# Mutating a minibinder against the Williamsoniiplasma CinA C-terminal domain-containing protein

Target sequence: MQNLVFFNRLFMEKIVQKIIEILKDQKLKLASVESFTGGMFANELTNVPGASEIFYGGMISYSNEFKIQQLKVKKGLIKKYGVVSQEMAEEMVVKLIKKTKAHVGISFTGNAGPTSNNQEQVGVGYICVWYLGSLTCLKVVEPEMSRIEFKTNAILIGFEEILNKIEKNS

Starting binder: MRVVKINLIIFLLGKENEKAHDAFVKKLIEENPGLTDEEVEEEGMKFFLKAFDIIFDGYMKWMKEYYKENE

Predicted complex (target, then binder):
């Protein structure tokens, strides 16, 4: 049990170290916008020395009001697609890039559960990565995961997709 | 939209590292009965970290090949 927890921490650290190295070499800045992940992406990134060289900053866009007022997400988009949608994840990262001028961006939106109304998608998340104008979006479906497991899994997928995008184009 | 079960892959790699570590520690104790618990833990950790590096390097090579094939 302790060895698996330690293994997972090392694994995360090594992925993030690679991202920092590559973005530093490319002279690129990364920004993040999180919802259900609650700042966990930014926290895990900044746990690794050297993150300050490439991490511009992040937003925790948790409420609909924050998305509308601070991130400038269109009200109509929320009404049409809801906040647990690919369209929302795309809008979040596009607005983040517009606001920050970062070269790389990532967004997280979804429902980690366990509470929901009948129309919420528990264990469903969307992640979008922006890399120099290229946008890639992922859907995560893990209804059996605990809230913490779902958030941890989502940020790991996010880090891996960033690494994929920056290595492929390096 | 691509879906990858990275959490399952990492779980399996972690189990492999744990198995290798436990086998190493068992043999270390059998061959060196005079070691303290602290000395065994220290040597076990050194082995764990070496095995981790090998596993992670293998994972990185695998991921690069996977992404090339799915361009």
């Amino acid at each position: 049990m302790q060895n698996l927890v330690f293994f997972n921490r090392l694994f995360m650290e090594k992925i993030v170290q690679k991202i920092i190295e590559i973005l530093k070499d490319q002279k690129l800045k990364l920004a993040s916008v999180e919802s259900f992940t609650g700042g966990m992406f930014a926290n895990e990134l900044t746990n690794v020395p050297g993150a300050s060289e490439i991490f511009y900053g992040g937003m925790i866009s948790y409420s609909n009001e924050f998305k509308i007022q601070q991130l400038k997400v269109k009200k109509g988009l929320i009404k049409k697609y809801g906040v647990v949608s690919q369209e929302m994840a795309e809008e979040m990262v596009v607005k983040l890039i517009k606001k920050t001028k970062a070269h790389v961006g990532i967004s997280f939106t979804g429902n980690a559960g366990p509470t929901s109304n009948n129309q919420e998608q528990v264990g469903v998340g969307y992640i979008c990565v922006w890399y120099l104008g290229s946008l890639t979006c992922l859907k995560v479906v893990e209804p059996e995961m605990s809230r913490i497991e779902f958030k941890t899994n989502a940020i790991l997928i996010g880090f891996e997709e960033i690494l994929n995008k920056i290595e492929k184009n390096s | 939209m691509r879906v990858v079960k990275i959490n399952l892959i990492i779980f399996l790699l972690g189990k492999e590292n744990e198995k290798a570590h436990d086998a190493f520690v068992k043999k270390l104790i059998e061959e060196n009965p005079g070691l303290t618990d602290e000395e065994v833990e220290e040597e076990g950790m050194k082995f764990f970290l070496k095995a981790f590096d090998i596993i992670f390097d293998g994972y990185m090579k695998w991921m690069k090949e996977y992404y090339k094939e799915n361009e």

Every structure here is computed, and each verdict on binding comes from assessing those models rather than from measurement.

## Variant 1: I10V, F11I, L13A

What happens when three hydrophobic side chains shrink in the starting binder, our first template?

Prediction: The modelled interface deteriorates, and the template stays. Binder position 10 loses the target's Phe7, position 13 loses the target's Phe11, and position 11 remains marginal. Thinner coverage of these aromatic rings may be responsible.

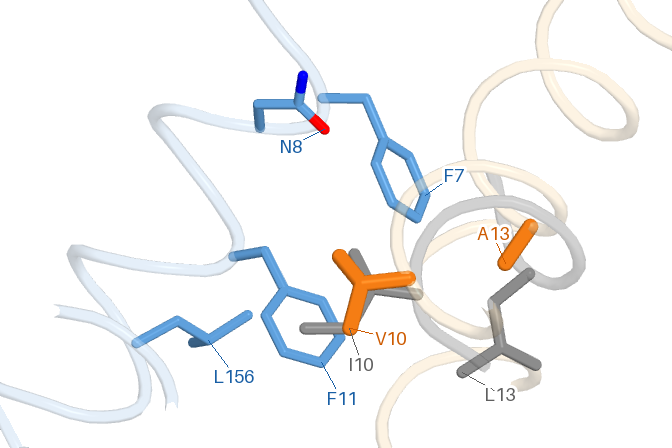
I10V and L13A near target Phe7, Phe11 and Leu156, with old side chains gray, new ones orange and target residues blue. Throughout, dashed lines are the polar contacts of just the one model drawn; the discussion ignores those that don't recur across predictions.

## Variant 2: H21Y

How does tyrosine compare with histidine on the first helix?

Prediction: The effect is about neutral, leaving the template unchanged. His21 hydrogen-bonds to the target's Asn3, whereas tyrosine packs against Asn3 and neighboring Met1, perhaps an even trade.

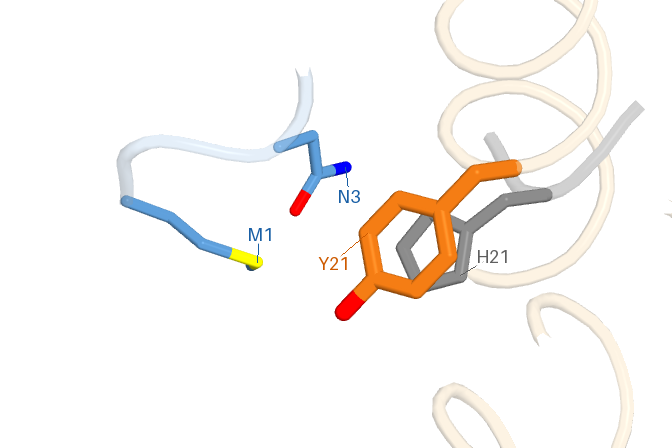
H21Y beside target Met1 and Asn3.

## Variant 3: M63R

What does arginine do at position 63 of the second helix?

Prediction: It stabilizes the complex and enters the template. Met63 only grazes the target's Glu160. Arginine forms salt bridges with Glu160 and Glu167 and rests against Leu163, so its long chain and positive tip seem well matched to this acidic patch.

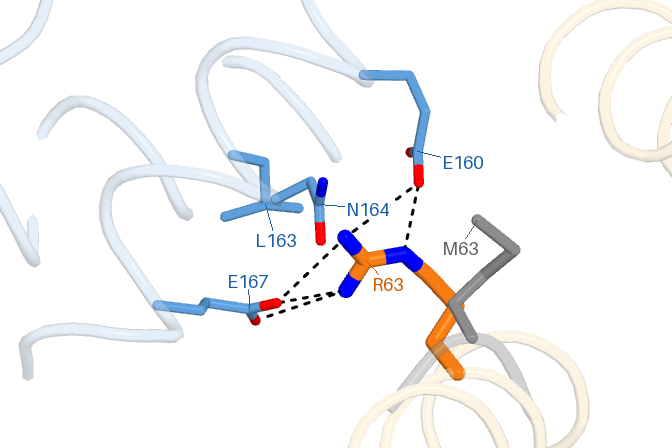
M63R with target Glu160, Leu163 and Glu167.

## Variant 4: I10G, D22L, Y59V

How do glycine and leucine in the first helix combine with valine in the second?

Prediction: The effect is strongly negative, with no reliable binding pose, so the template stands. Ile10 ordinarily packs against the target's Phe11 and Leu156, and Tyr59 contacts its Phe11 and Glu160. Shortening both probably matters more than replacing peripheral Asp22.

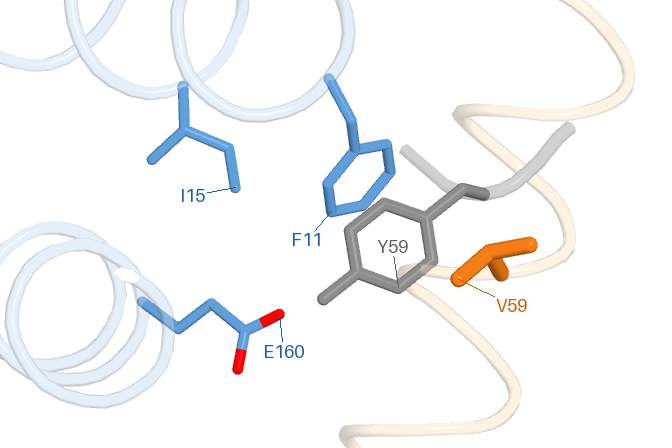
Y59V near target Phe11, Ile15 and Glu160.

## Variant 5: F11K, D53E, Y67R

What follows from placing charged side chains at these three sites?

Prediction: The modelled interface improves, and all three mutations carry forward. The binder's Phe11 has no stable contact, but lysine pairs with target Glu142. Glu53 forms a salt bridge to target Lys14, which the shorter aspartate scarcely reaches. Arg67 gives up tyrosine's hydrogen bond to target Glu160 but bonds to Asn164 and pairs with Glu167. Complementary charge plausibly helps, though no mutation can be credited alone.

Elsewhere, the binder's Arg2 gains contacts with target Glu160 and Asn164.

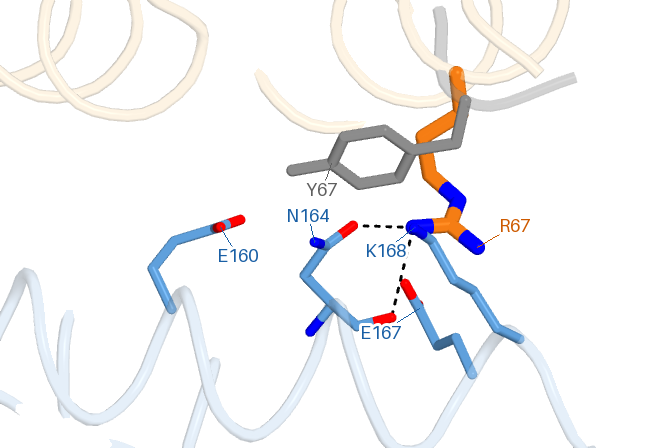
Y67R with target Glu160, Asn164 and Glu167.

## Variant 6: L13F, E53I

What about an aromatic ring at 13 and a branched hydrophobe at 53?

Prediction: The pair greatly destabilizes the complex and is discarded. Phe13 touches the target's Phe7, as leucine does, but Ile53 cannot keep the salt bridge to target Lys14. Binder Arg2 also loses its new contacts, so the cost may be shared.

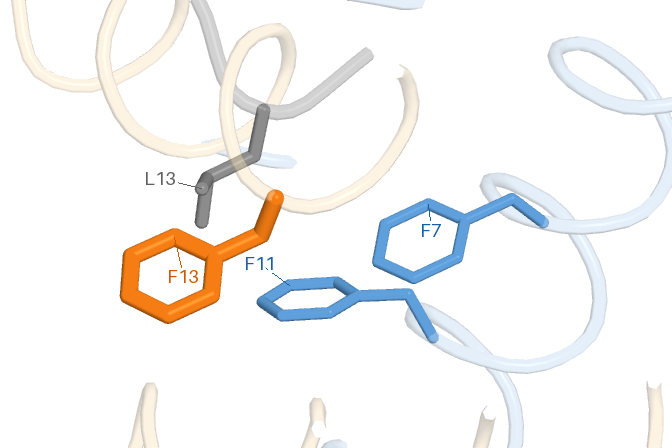
L13F beside target Phe7 and Phe11.

## Variant 7: L13Y, R63F

How does the binder fare with a ring added to each helix?

Prediction: The modelled interface deteriorates sharply, and the template holds. Tyr13 retains leucine's contact with target Phe7. Phe63 lies against target Asn164 and forfeits the salt bridges to Glu160 and Glu167, the likelier cause.

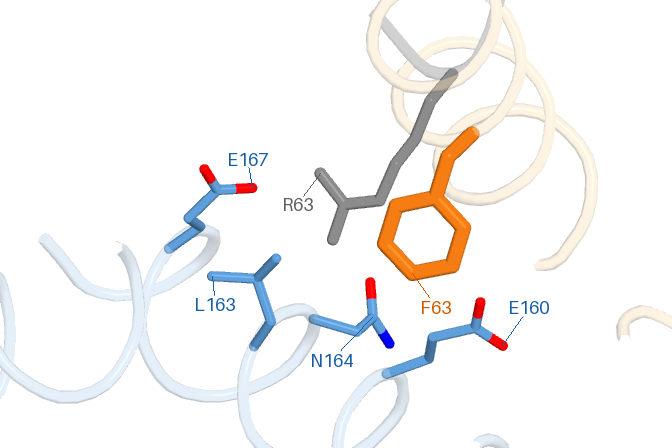
R63F near target Glu160, Asn164 and Glu167.

## Variant 8: Y59V

What does valine at 59 do by itself?

Prediction: The effect is strongly negative, so Tyr59 stays. Valine still touches the target's Phe11 but has no hydroxyl to bond with Glu160, and binder Arg2 loses that glutamate too. Hydrophobic contact alone appears insufficient here.

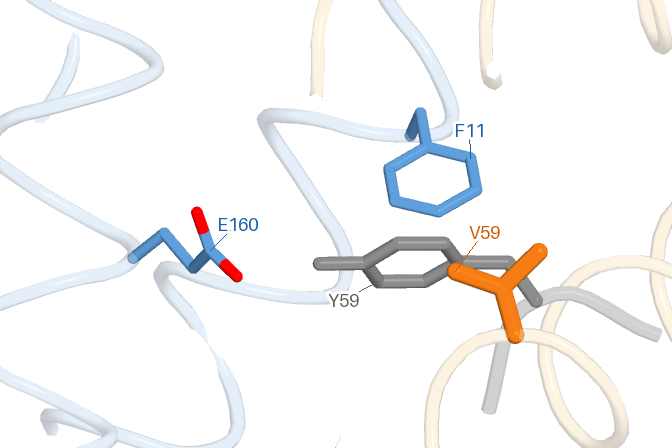
Y59V with target Phe11 and Glu160.

## Variant 9: R2N, G14N, R63E

What if two asparagines accompany a charge reversal?

Prediction: The complex is heavily destabilized, and the template is kept. Asn2 loses arginine's salt bridges to target Glu160 and Glu161, while Glu63 brings negative charge close to Glu160, probably repelling it. The binder shifts, and Asn14's packing against target Leu4 and Phe7 evidently cannot compensate.

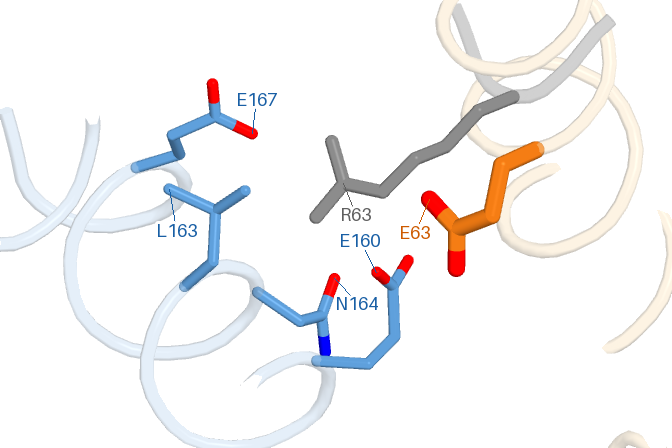
R63E near target Glu160 and Glu167.

## Variant 10: M45Q, F52Y, R63K

How does the second helix respond to three fairly conservative mutations?

Prediction: The effect is severely negative, leaving no trustworthy pose, and none is adopted. In the template, Met45 contacts target Phe6, and Phe52 sits against Phe7, Leu10, Phe11 and Lys14. Added polarity may suit this greasy surface poorly, and lysine may not reproduce Arg63's bridges, but these causes cannot be separated.

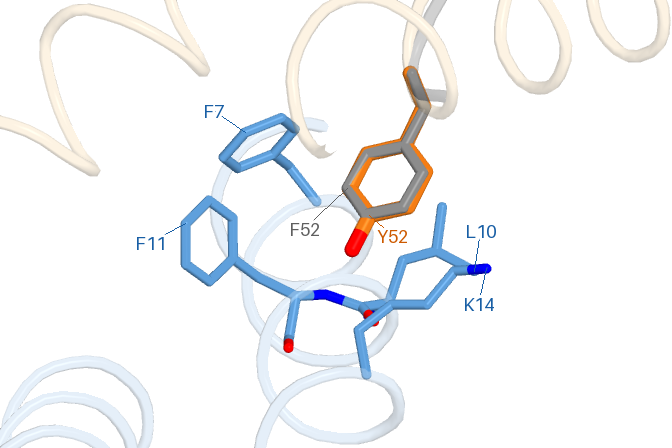
F52Y near target Phe7, Leu10, Phe11 and Lys14, with the variant laid onto the earlier design's pose.

## Variant 11: K11D, N17Q

What comes of an acid at 11 and a longer amide at 17?

Prediction: The modelled interface deteriorates greatly, so both are dropped. Gln17 preserves asparagine's contact with target Phe7. Asp11 abandons lysine's contacts with target Glu142 and Met145 and merely brushes Asn8, suggesting that the lost charge pair matters.

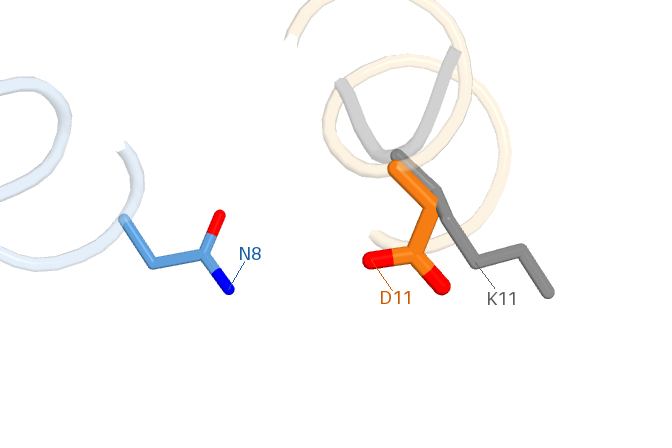
K11D near target Asn8, with the old binder laid onto the new pose.

## Variant 12: F56V

How does valine compare with phenylalanine at 56?

Prediction: It strongly destabilizes the complex, and Phe56 remains. The ring spans the target's Phe11, Lys14, Ile15 and Lys18, while valine reaches only Phe11. Breadth seems important, since even lysines offer hydrocarbon stems for packing.

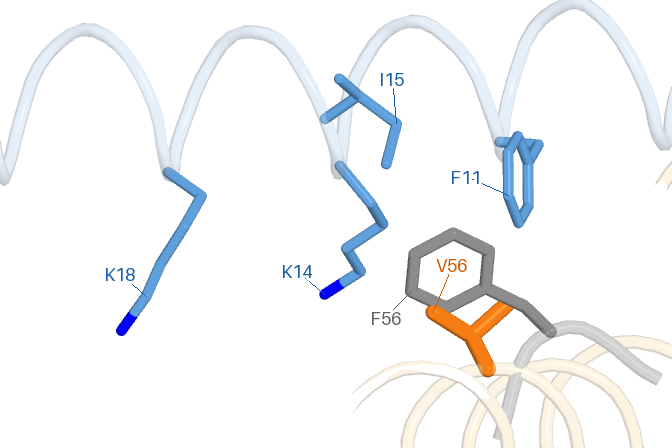
F56V with target Phe11, Lys14, Ile15 and Lys18.

## Variant 13: F52L

And leucine at 52, one helical turn earlier?

Prediction: The effect is strongly negative, and the template keeps Phe52. Leucine maintains contact with target Phe7, Leu10 and Lys14 but misses Phe11. The flat ring may fill this site better, although binder Arg2 also loses contacts.

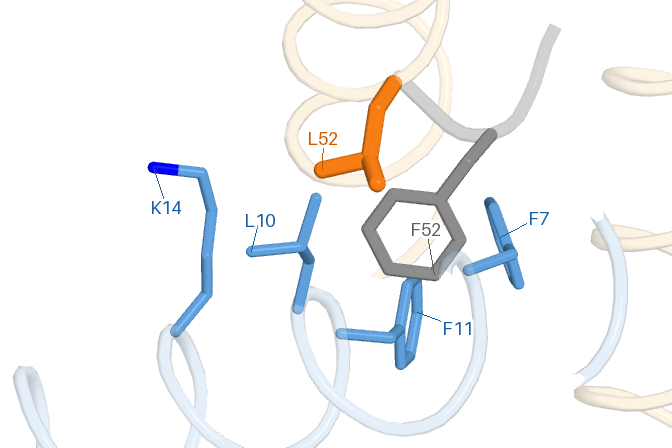
F52L with target Phe7, Leu10, Phe11 and Lys14.

## Variant 14: R63Y

What does tyrosine alone do at 63?

Prediction: The modelled interface deteriorates sharply, so Arg63 stays. Tyrosine rests on target Glu160 without arginine's salt bridges. The binder also moves, and its Arg2 loses target Glu160 and Glu161, suggesting that Arg63 helps hold the pose.

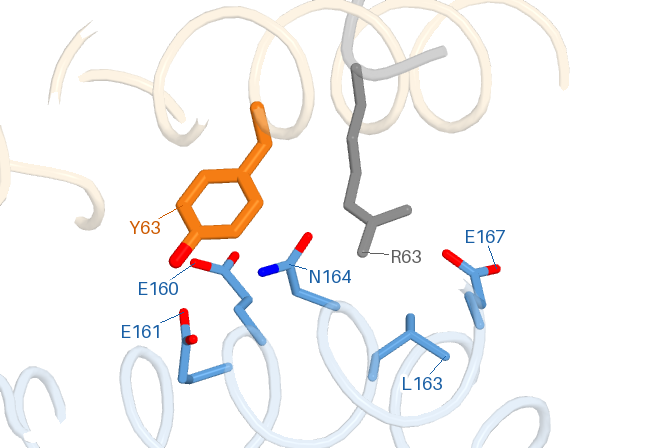
R63Y near target Glu160, Glu161 and Glu167.

## Variant 15: I6W, F52S, R63F

How do two new rings combine with a serine?

Prediction: They severely destabilize the complex, no credible pose emerges, and the template is retained. Tryptophan adds bulk where Ile6 meets target Glu160, serine removes the Phe52 ring, and Phe63 lacks the charge for salt bridges. Any of these could contribute.

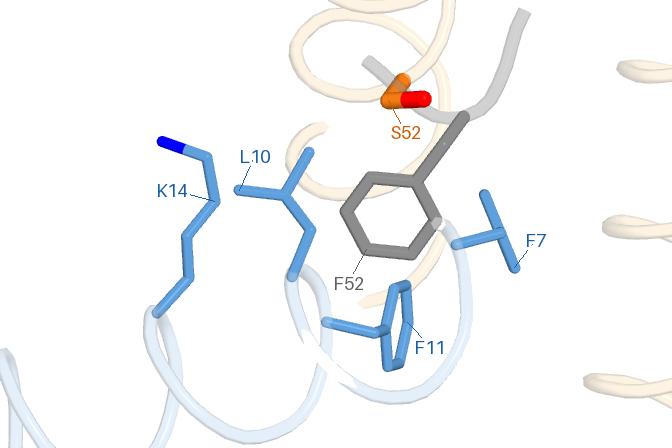
F52S near target Phe7, Leu10, Phe11 and Lys14.

## Variant 16: L13I, E18V

What do two beta-branched residues bring to the first helix?

Prediction: The effect is positive, and both join the template. Ile13 touches target Phe11 as well as leucine's partner, Phe7. Val18 keeps glutamate's contact with target Asn3 and adds Leu4, while binder His21 regains its hydrogen bond to Asn3. Wider hydrophobic coverage may explain the gain, though neither mutation is tested alone.

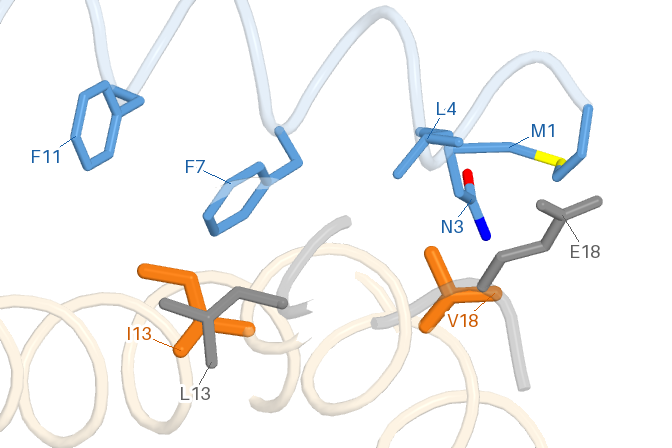
L13I and E18V with target Asn3, Leu4, Phe7 and Phe11.

## What this target wants from a binder

Variant 16 is the best design, carrying F11K, L13I, E18V, D53E, M63R and Y67R. Its modelled interface is confident and greatly improved over the start.

Final binder: MRVVKINLIIKLIGKENVKAHDAFVKKLIEENPGLTDEEVEEEGMKFFLKAFEIIFDGYMKWRKEYRKENE

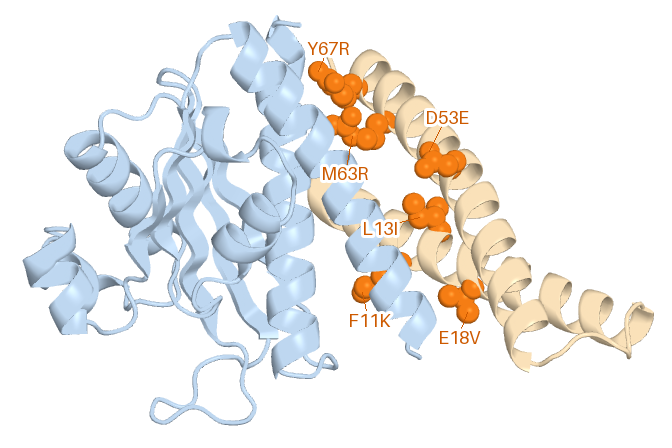
The final complex, with the target pale blue, the binder pale orange and side chains that differ from the start as orange spheres.

The predictions favor hydrophobic coverage of the target's N-terminal helix, especially Phe7 and Phe11. Binder Phe52 and Phe56 supply broad rings, supported by Ile10, Ile13, Val18, Met45 and Phe48. Tyr59 combines packing on target Phe11 with a hydrogen bond to Glu160.

They also favor long, positive side chains facing the target's Glu160, Glu161 and Glu167. Binder Arg63 has the clearest support, alongside Arg2 and Arg67. Lys11 opposite target Glu142 and Glu53 opposite target Lys14 extend the charge matching, though their evidence comes from combined mutations.

The models argue against shrinking the binder's aromatic residues at 52, 56 and 59, or placing rings or acids at 63. Distant contacts deserve watching too, since many variants predicted to destabilize the complex also lose the salt bridge between binder Arg2 and target Glu160.